# Fitting a minibinder to a Cytophagales peptidoglycan domain protein

How does a small protein grip a surface with few charged handles? This site on a peptidoglycan domain protein from Cytophagales combines an alanine-rich helix with loops carrying methionine, phenylalanine, leucine and a few charged residues. A binder has to accommodate both the short side chains of the helix and the bulkier ones beside it.

The target sequence is: MAKFEDFAGKLLRLEGGYVNHPLDKGGPTKYGVILSVWQQYGHDKDGDGDIDAEDIKMLSEDDARYIAKKIFWDYFRADFILNQSVAEFIVDWGYHSGRKTVAKIVQRVLKVTIDGIVGAQTLAAINCADQEKLFDQLKSERTVFLENIVKRRPDQMVFYRGWMNRLKAFKYNPA

The starting design, a helical minibinder of 64 residues, is: QFSGKDLRRMEQLVREFVRLIKEGTDVPGKIELFAQIMNLAPRIGMTNEEIKKVMERIMELMAQ

The two are predicted to dock like this:
Amino acid sequence: MAKFEDFAGKLLRLEGGYVNHPLDKGGPTKYGVILSVWQQYGHDKDGDGDIDAEDIKMLSEDDARYIAKKIFWDYFRADFILNQSVAEFIVDWGYHSGRKTVAKIVQRVLKVTIDGIVGAQTLAAINCADQEKLFDQLKSERTVFLENIVKRRPDQMVFYRGWMNRLKAFKYNPA
Amino acid sequence: QFSGKDLRRMEQLVREFVRLIKEGTDVPGKIELFAQIMNLAPRIGMTNEEIKKVMERIMELMAQ
Repeated sequence: MAKFEDFAGKLLRLEGGYVNHPLDKGGPTKYGVILSVWQQYGHDKDGDGDIDAEDIKMLSEDDARYIAKKIFWDYFRADFILNQSVAEFIVDWGYHSGRKTVAKIVQRVLKVTIDGIVGAQTLAAINCADQEKLFDQLKSERTVFLENIVKRRPDQMVFYRGWMNRLKAFKYNPA
Repeated sequence: QFSGKDLRRMEQLVREFVRLIKEGTDVPGKIELFAQIMNLAPRIGMTNEEIKKVMERIMELMAQ
């Protein structure tokens, strides 16, 4: 059974502190939490009546754990995914590329209803699949996904090496 | 606390699922039985920790 705390430790190690790269569509980001996500699911950290870049600078690791758990891990029902590597890869991808987008890709790969909702049927398909084959298929799909971003927006090539380095860090473990 | 009827239904679903996994056939049937387990558990008031124990039992039975 997949464990959130094991994922959270790895996620926070991979994510950096505050950044606001001009070419990053997400804008102000800390621990991988982008401004729009915190505006939607977070709260006003500095008490000034709005949520802006200063609130992102004030994010704690616990704020990031909250977002990672409640908005992403629980969206995929990852507590009930049997293999840790599969669960972590799906949730990490959703964390960076959008939870509904990634849920639909997973559903397409597993040939179930493509509605972006991780219900009992989607979860069953994840757990009943060959786990290593599924992990490798999703890794291949994420590679294509990232290549397509750069094809549509060539200025994003500046991030591509970092994206591929993150992707390569994910290894399948049968346990 | 679960009713005896609910526990028997859950145990029946778990046993059927494990049987299909060990036989290595009927992929649609495996998916359907797992989905029925995941749908039944919250309906009968299982906590997330109790559902995790059901999943651990499935994994144990599959290892036999």

At the start, binder helix 2 lies against the target helix spanning Ala120 to Cys128, helix 3 meets target loop residues Met1, Asp79, Phe80 and Leu82, and helix 1 touches target Cys128. Every mutation is made in the binder, and each design is built on the current lead and compared with it. All structures and outcomes here are computed, with a model's score for the predicted interface standing in for any measurement.

1. What does Phe34Trp do in helix 2? Predicted affinity is lower. The phenylalanine rests against target Leu123, Ala124 and Asn127, whereas with tryptophan the model cannot place the binder reliably. The larger ring may not fit here.

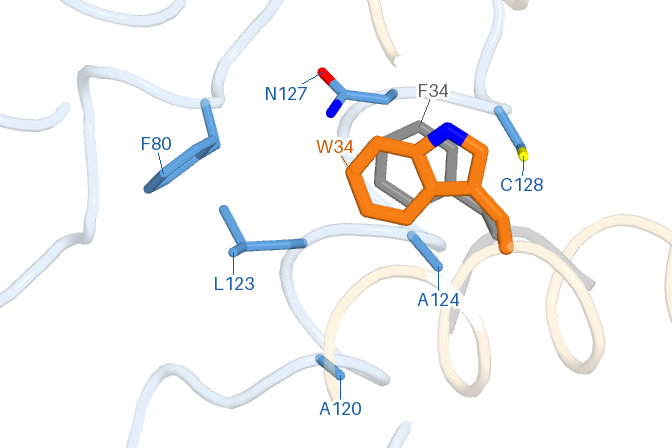
Phe34Trp, with the old side chain in gray, the new one in orange, and target residues including Leu123, Ala124 and Asn127 in blue. Dashes in these pictures mark polar contacts in a single prediction; the discussion ignores those that don't recur across predictions.

2. How does Phe34Ala fare? It is inferior by the score, and the binding arrangement is again uncertain. A methyl group probably supplies too little surface to replace the ring against the target helix.

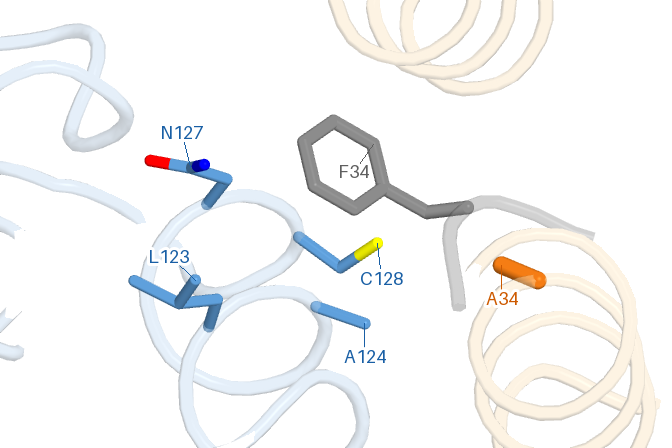
Phe34Ala beside target Leu123, Ala124, Asn127 and Cys128.

3. What about Phe34Val? Predicted affinity is about the same, so the starting design remains the current lead. Valine keeps only the contact with target Ala124, and binder Phe17 leaves target Cys128. New contacts may compensate: binder Glu56 hydrogen-bonds to the backbone of target Met1, and binder Met59 reaches target Asn127.

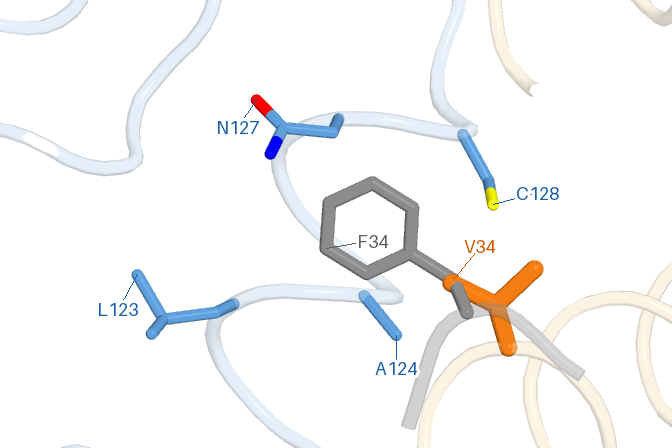
Phe34Val with target Leu123, Ala124, Asn127 and Cys128.

4. What happens with Asn48Val and Met55Tyr, both in helix 3? The pair is predicted to weaken binding. The original residues touch target Phe80 and Met1, respectively, but the variant has no dependable placement. Either mutation, or both, could be responsible.

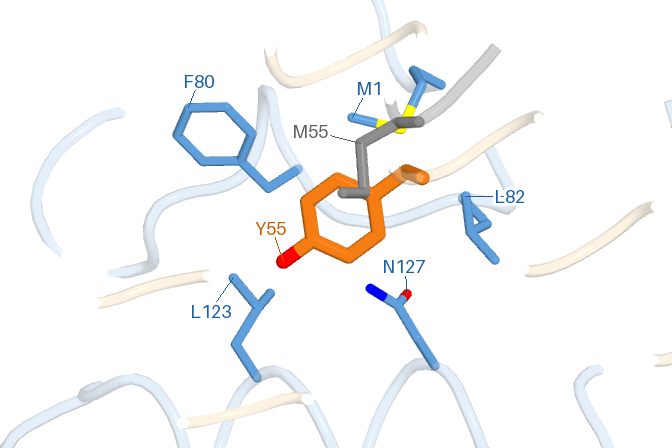
Met55Tyr among target residues including Met1, Phe80 and Leu82.

5. How do Phe34Gln and Met55Phe work together? Predicted affinity is lower, and the model is unsure where the binder sits. Replacing the ring beside target Leu123 and Ala124 with a polar amide could cost hydrophobic packing, though this design cannot separate that from the change facing target Met1.

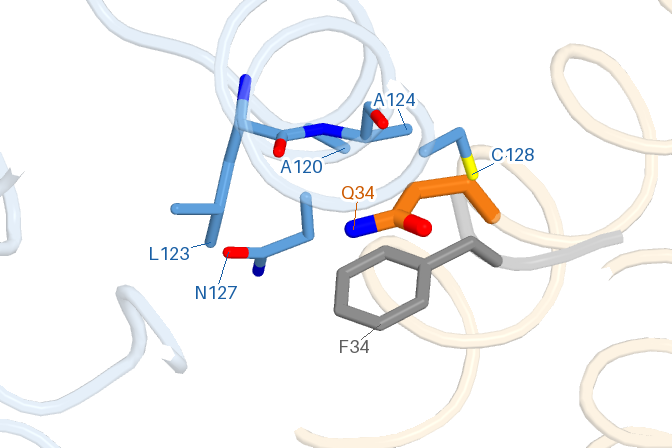
Phe34Gln, with the variant laid onto the earlier design's pose, near target Leu123, Ala124 and Asn127.

6. What comes of pairing Ala35Ile in helix 2 with Met55Phe? Predicted affinity is far higher, and this design becomes the current lead. Isoleucine keeps alanine's contacts with target Ala120 and Gln121 and adds target Ala124, while phenylalanine stays against target Met1. Binder Phe17 also gains target Leu82, and binder Lys30 gains target Cys128. Fuller nonpolar packing plausibly explains the gain, but neither mutation can take sole credit.

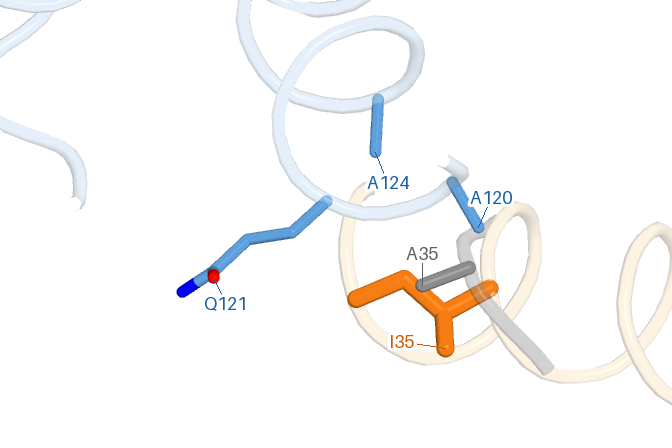
Ala35Ile facing target Ala120, Gln121 and Ala124.

7. What is the effect of Lys30Ala in helix 2? It is predicted to weaken binding greatly. Lysine lies against target Cys128, but the variant docks differently, with alanine just grazing target Ala120. The loss may reflect that rearrangement more than the missing lysine contact itself.

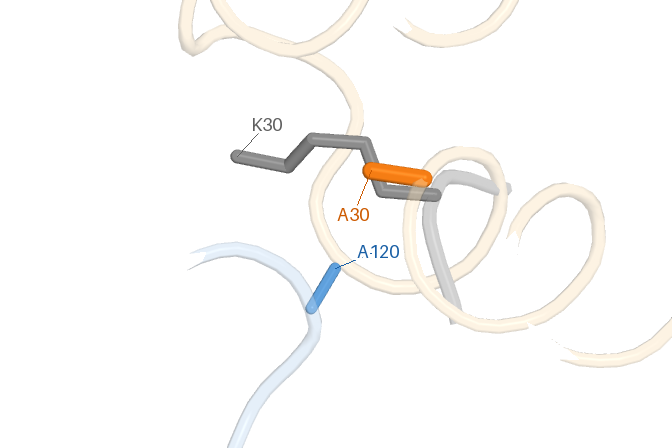
Lys30Ala near target Ala120, with the old binder laid onto the new pose.

8. How does Phe34Met compare with the current lead? It is inferior by the score. The binder shifts, and methionine keeps target Ala124 but trades target Leu123 for Ala120. Binder Phe17, Ile35 and Met59 lose target Leu82, Ala124 and Met1, respectively. Hydrophobicity alone seems insufficient here, and a flexible chain may seat the helix less well.

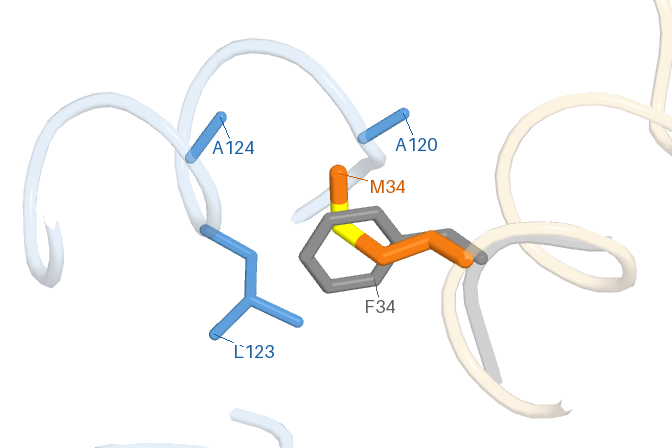
Phe34Met beside target Ala120, Leu123 and Ala124, with the old binder laid onto the new pose.

9. What does Ile31Gln do in helix 2? It is predicted to strengthen binding and is carried forward. Both side chains touch target Ala124 and Cys128, so the contacts do not explain the improvement. Glutamine may preserve the packing while offering a polar tip to water.

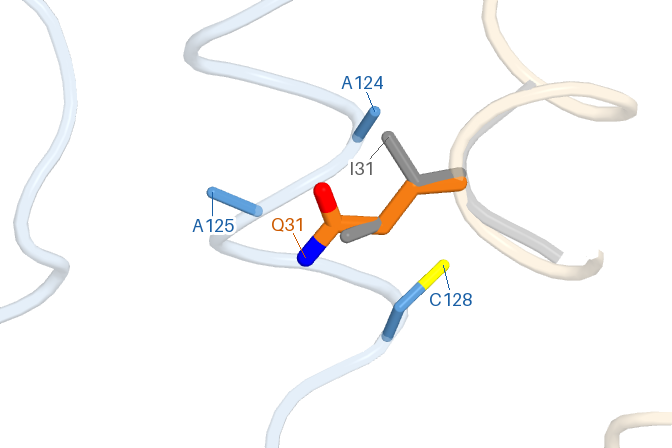
Ile31Gln with target Ala124, Ala125 and Cys128.

10. How does Ile35Phe fare? Predicted affinity is far lower. Isoleucine sits against target Ala120, Gln121 and Ala124, but the ring meets target Arg77 and Phe80 instead. Binder Phe17, Gln31 and Ile58 also lose target Cys128, Ala124 and Leu82, respectively. Phenylalanine appears too bulky for isoleucine's place on the target helix.

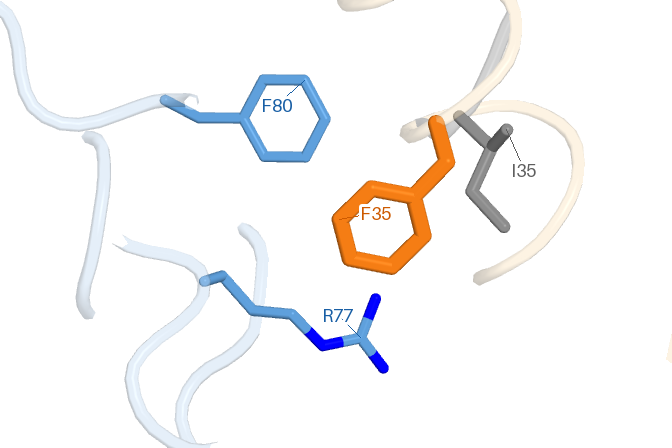
Ile35Phe near target Arg77 and Phe80, with the old binder laid onto the new pose.

11. And Ile35Lys? It is far inferior by the score, and no trustworthy binding arrangement emerges. The patch formed by target Ala120, Gln121 and Ala124 has no negative charge to pair with lysine, so burying its charged tip there is probably costly.

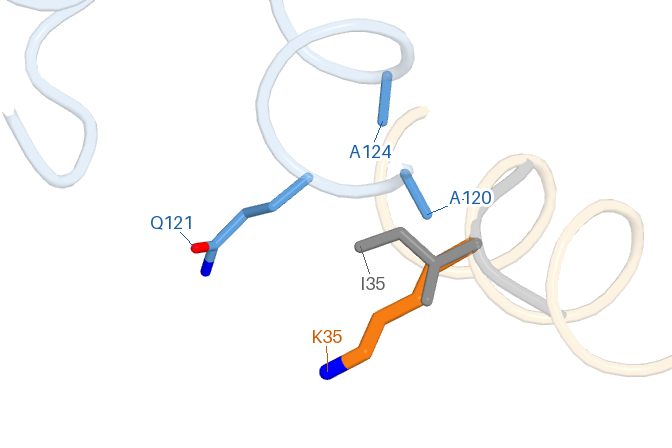
Ile35Lys, with the variant laid onto the earlier design's pose, facing target Ala120, Gln121 and Ala124.

12. What follows from Met59Ile in helix 3? Predicted affinity is essentially unchanged, and the current lead keeps methionine. Isoleucine retains target Met1 but loses target Leu82. Elsewhere, binder Ile21 gains target Leu82 and Cys128, and binder Asn48 gains target Phe80, while binder Phe34, Lys52 and Phe55 give up some packing. The exchanges seem to cancel.

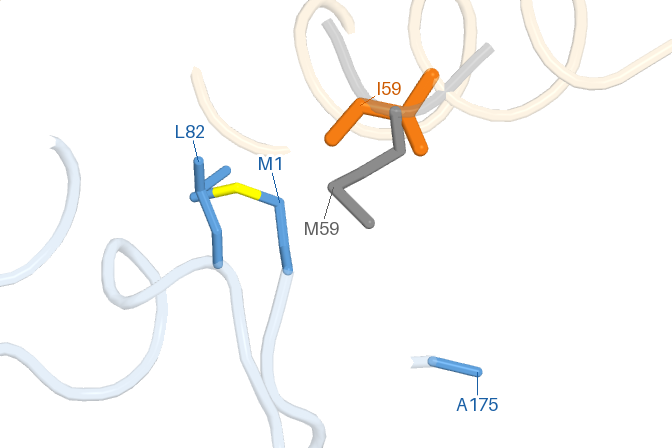
Met59Ile with target Met1, Leu82 and Ala175.

13. What happens with Met38Phe in helix 2? The mutation is predicted to weaken binding. The ring keeps methionine's contacts with target Phe80 and Ala120 and adds target Leu123. Binder Lys52 gains target Phe80, while binder Ile58 loses target Leu82. These contacts do not readily explain the decline, though a rigid ring may fit less comfortably between the target's loop and helix.

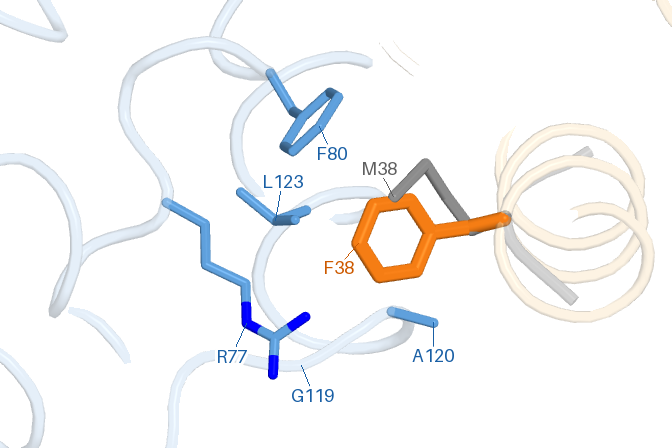
Met38Phe among target residues including Phe80, Ala120 and Leu123.

14. How does Ile51Leu in helix 3 compare? This design is superior by the score and becomes the current lead. Either isomer touches target Phe80, and leucine's branching may suit that ring better. Binder Lys52 gains target Phe80 and binder Ile58 loses target Leu82, but the same exchange accompanies Met38Phe, so it is unlikely to be the whole explanation.

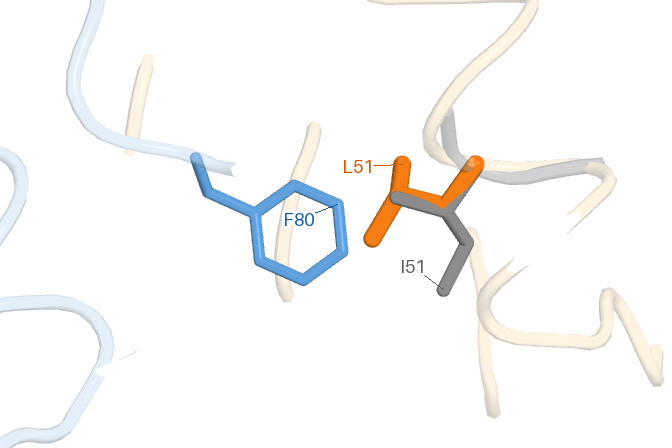
Ile51Leu beside target Phe80.

15. What do Phe34Asn and Met59Glu do together? Predicted affinity is lower. Asparagine keeps target Ala124 and hydrogen-bonds to target Asn127, but loses target Leu123. Glutamate replaces packing against target Met1 and Leu82 with a hydrogen bond to that methionine's backbone. The new bonds probably fail to repay the lost packing and the cost of shedding water, though each mutation's share is unknown.

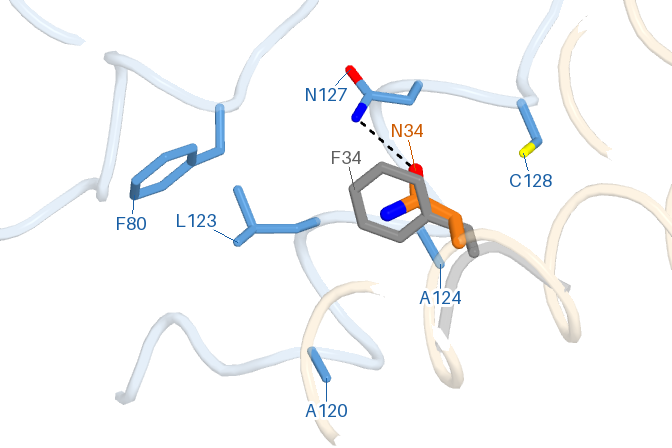
Phe34Asn with target residues including Leu123, Ala124 and Asn127.

16. What does Lys30Ala do on the current lead? Predicted affinity is higher, and the mutation is kept. Alanine only brushes target Cys128, where lysine makes fuller contact, but binder Ile21 now reaches that cysteine and binder Ile58 regains target Leu82. The smaller residue may let the helices settle more snugly. Only Ile31Gln and Ile51Leu distinguish this from design 7, so the modelled effect appears to depend on one or both.

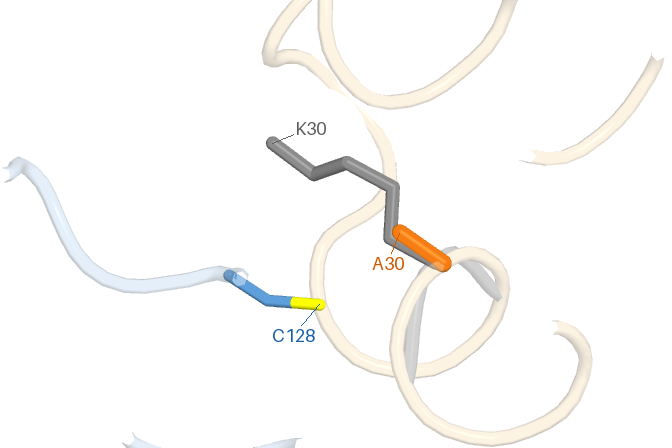
Lys30Ala beside target Cys128.

Design 16 is the best overall, with a confidently modelled interface and far higher predicted affinity than the start. It carries Lys30Ala, Ile31Gln, Ala35Ile, Ile51Leu and Met55Phe.

Its sequence is: QFSGKDLRRMEQLVREFVRLIKEGTDVPGAQELFIQIMNLAPRIGMTNEELKKVFERIMELMAQ

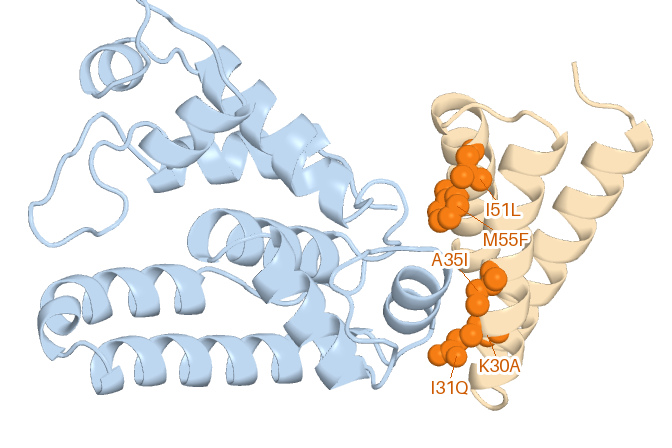
The whole final complex, with the target in pale blue, the binder in pale orange, and side chains that differ from the start as orange spheres.

What does this target want from a binder? Against its helix, the predictions favor carefully sized nonpolar side chains: binder Phe34, for which valine is comparable in the starting design, and Ile35, whose introduction shares credit with Phe55. Nearby, they prefer glutamine at binder position 31, and alanine at 30 only in the background containing Gln31 and Leu51. Binder Phe17 and Ile21 help cover target Cys128.

Over the loops, the favored design surrounds target Phe80 with binder Met38, Asn48, Leu51, Lys52 and Phe55, while binder Phe55, Ile58 and Met59 cover the patch around target Met1 and Leu82. Modelled salt bridges join binder Lys52 to target Asp79 and binder Glu56 to target Lys3, though no mutation tests them.

In the binder, the predictions argue against tryptophan, alanine or methionine at 34, phenylalanine or lysine at 35, and phenylalanine at 38. More tentatively, since the evidence comes from paired mutations, they also disfavor trading nonpolar packing at 34 and 59 for polar side chains.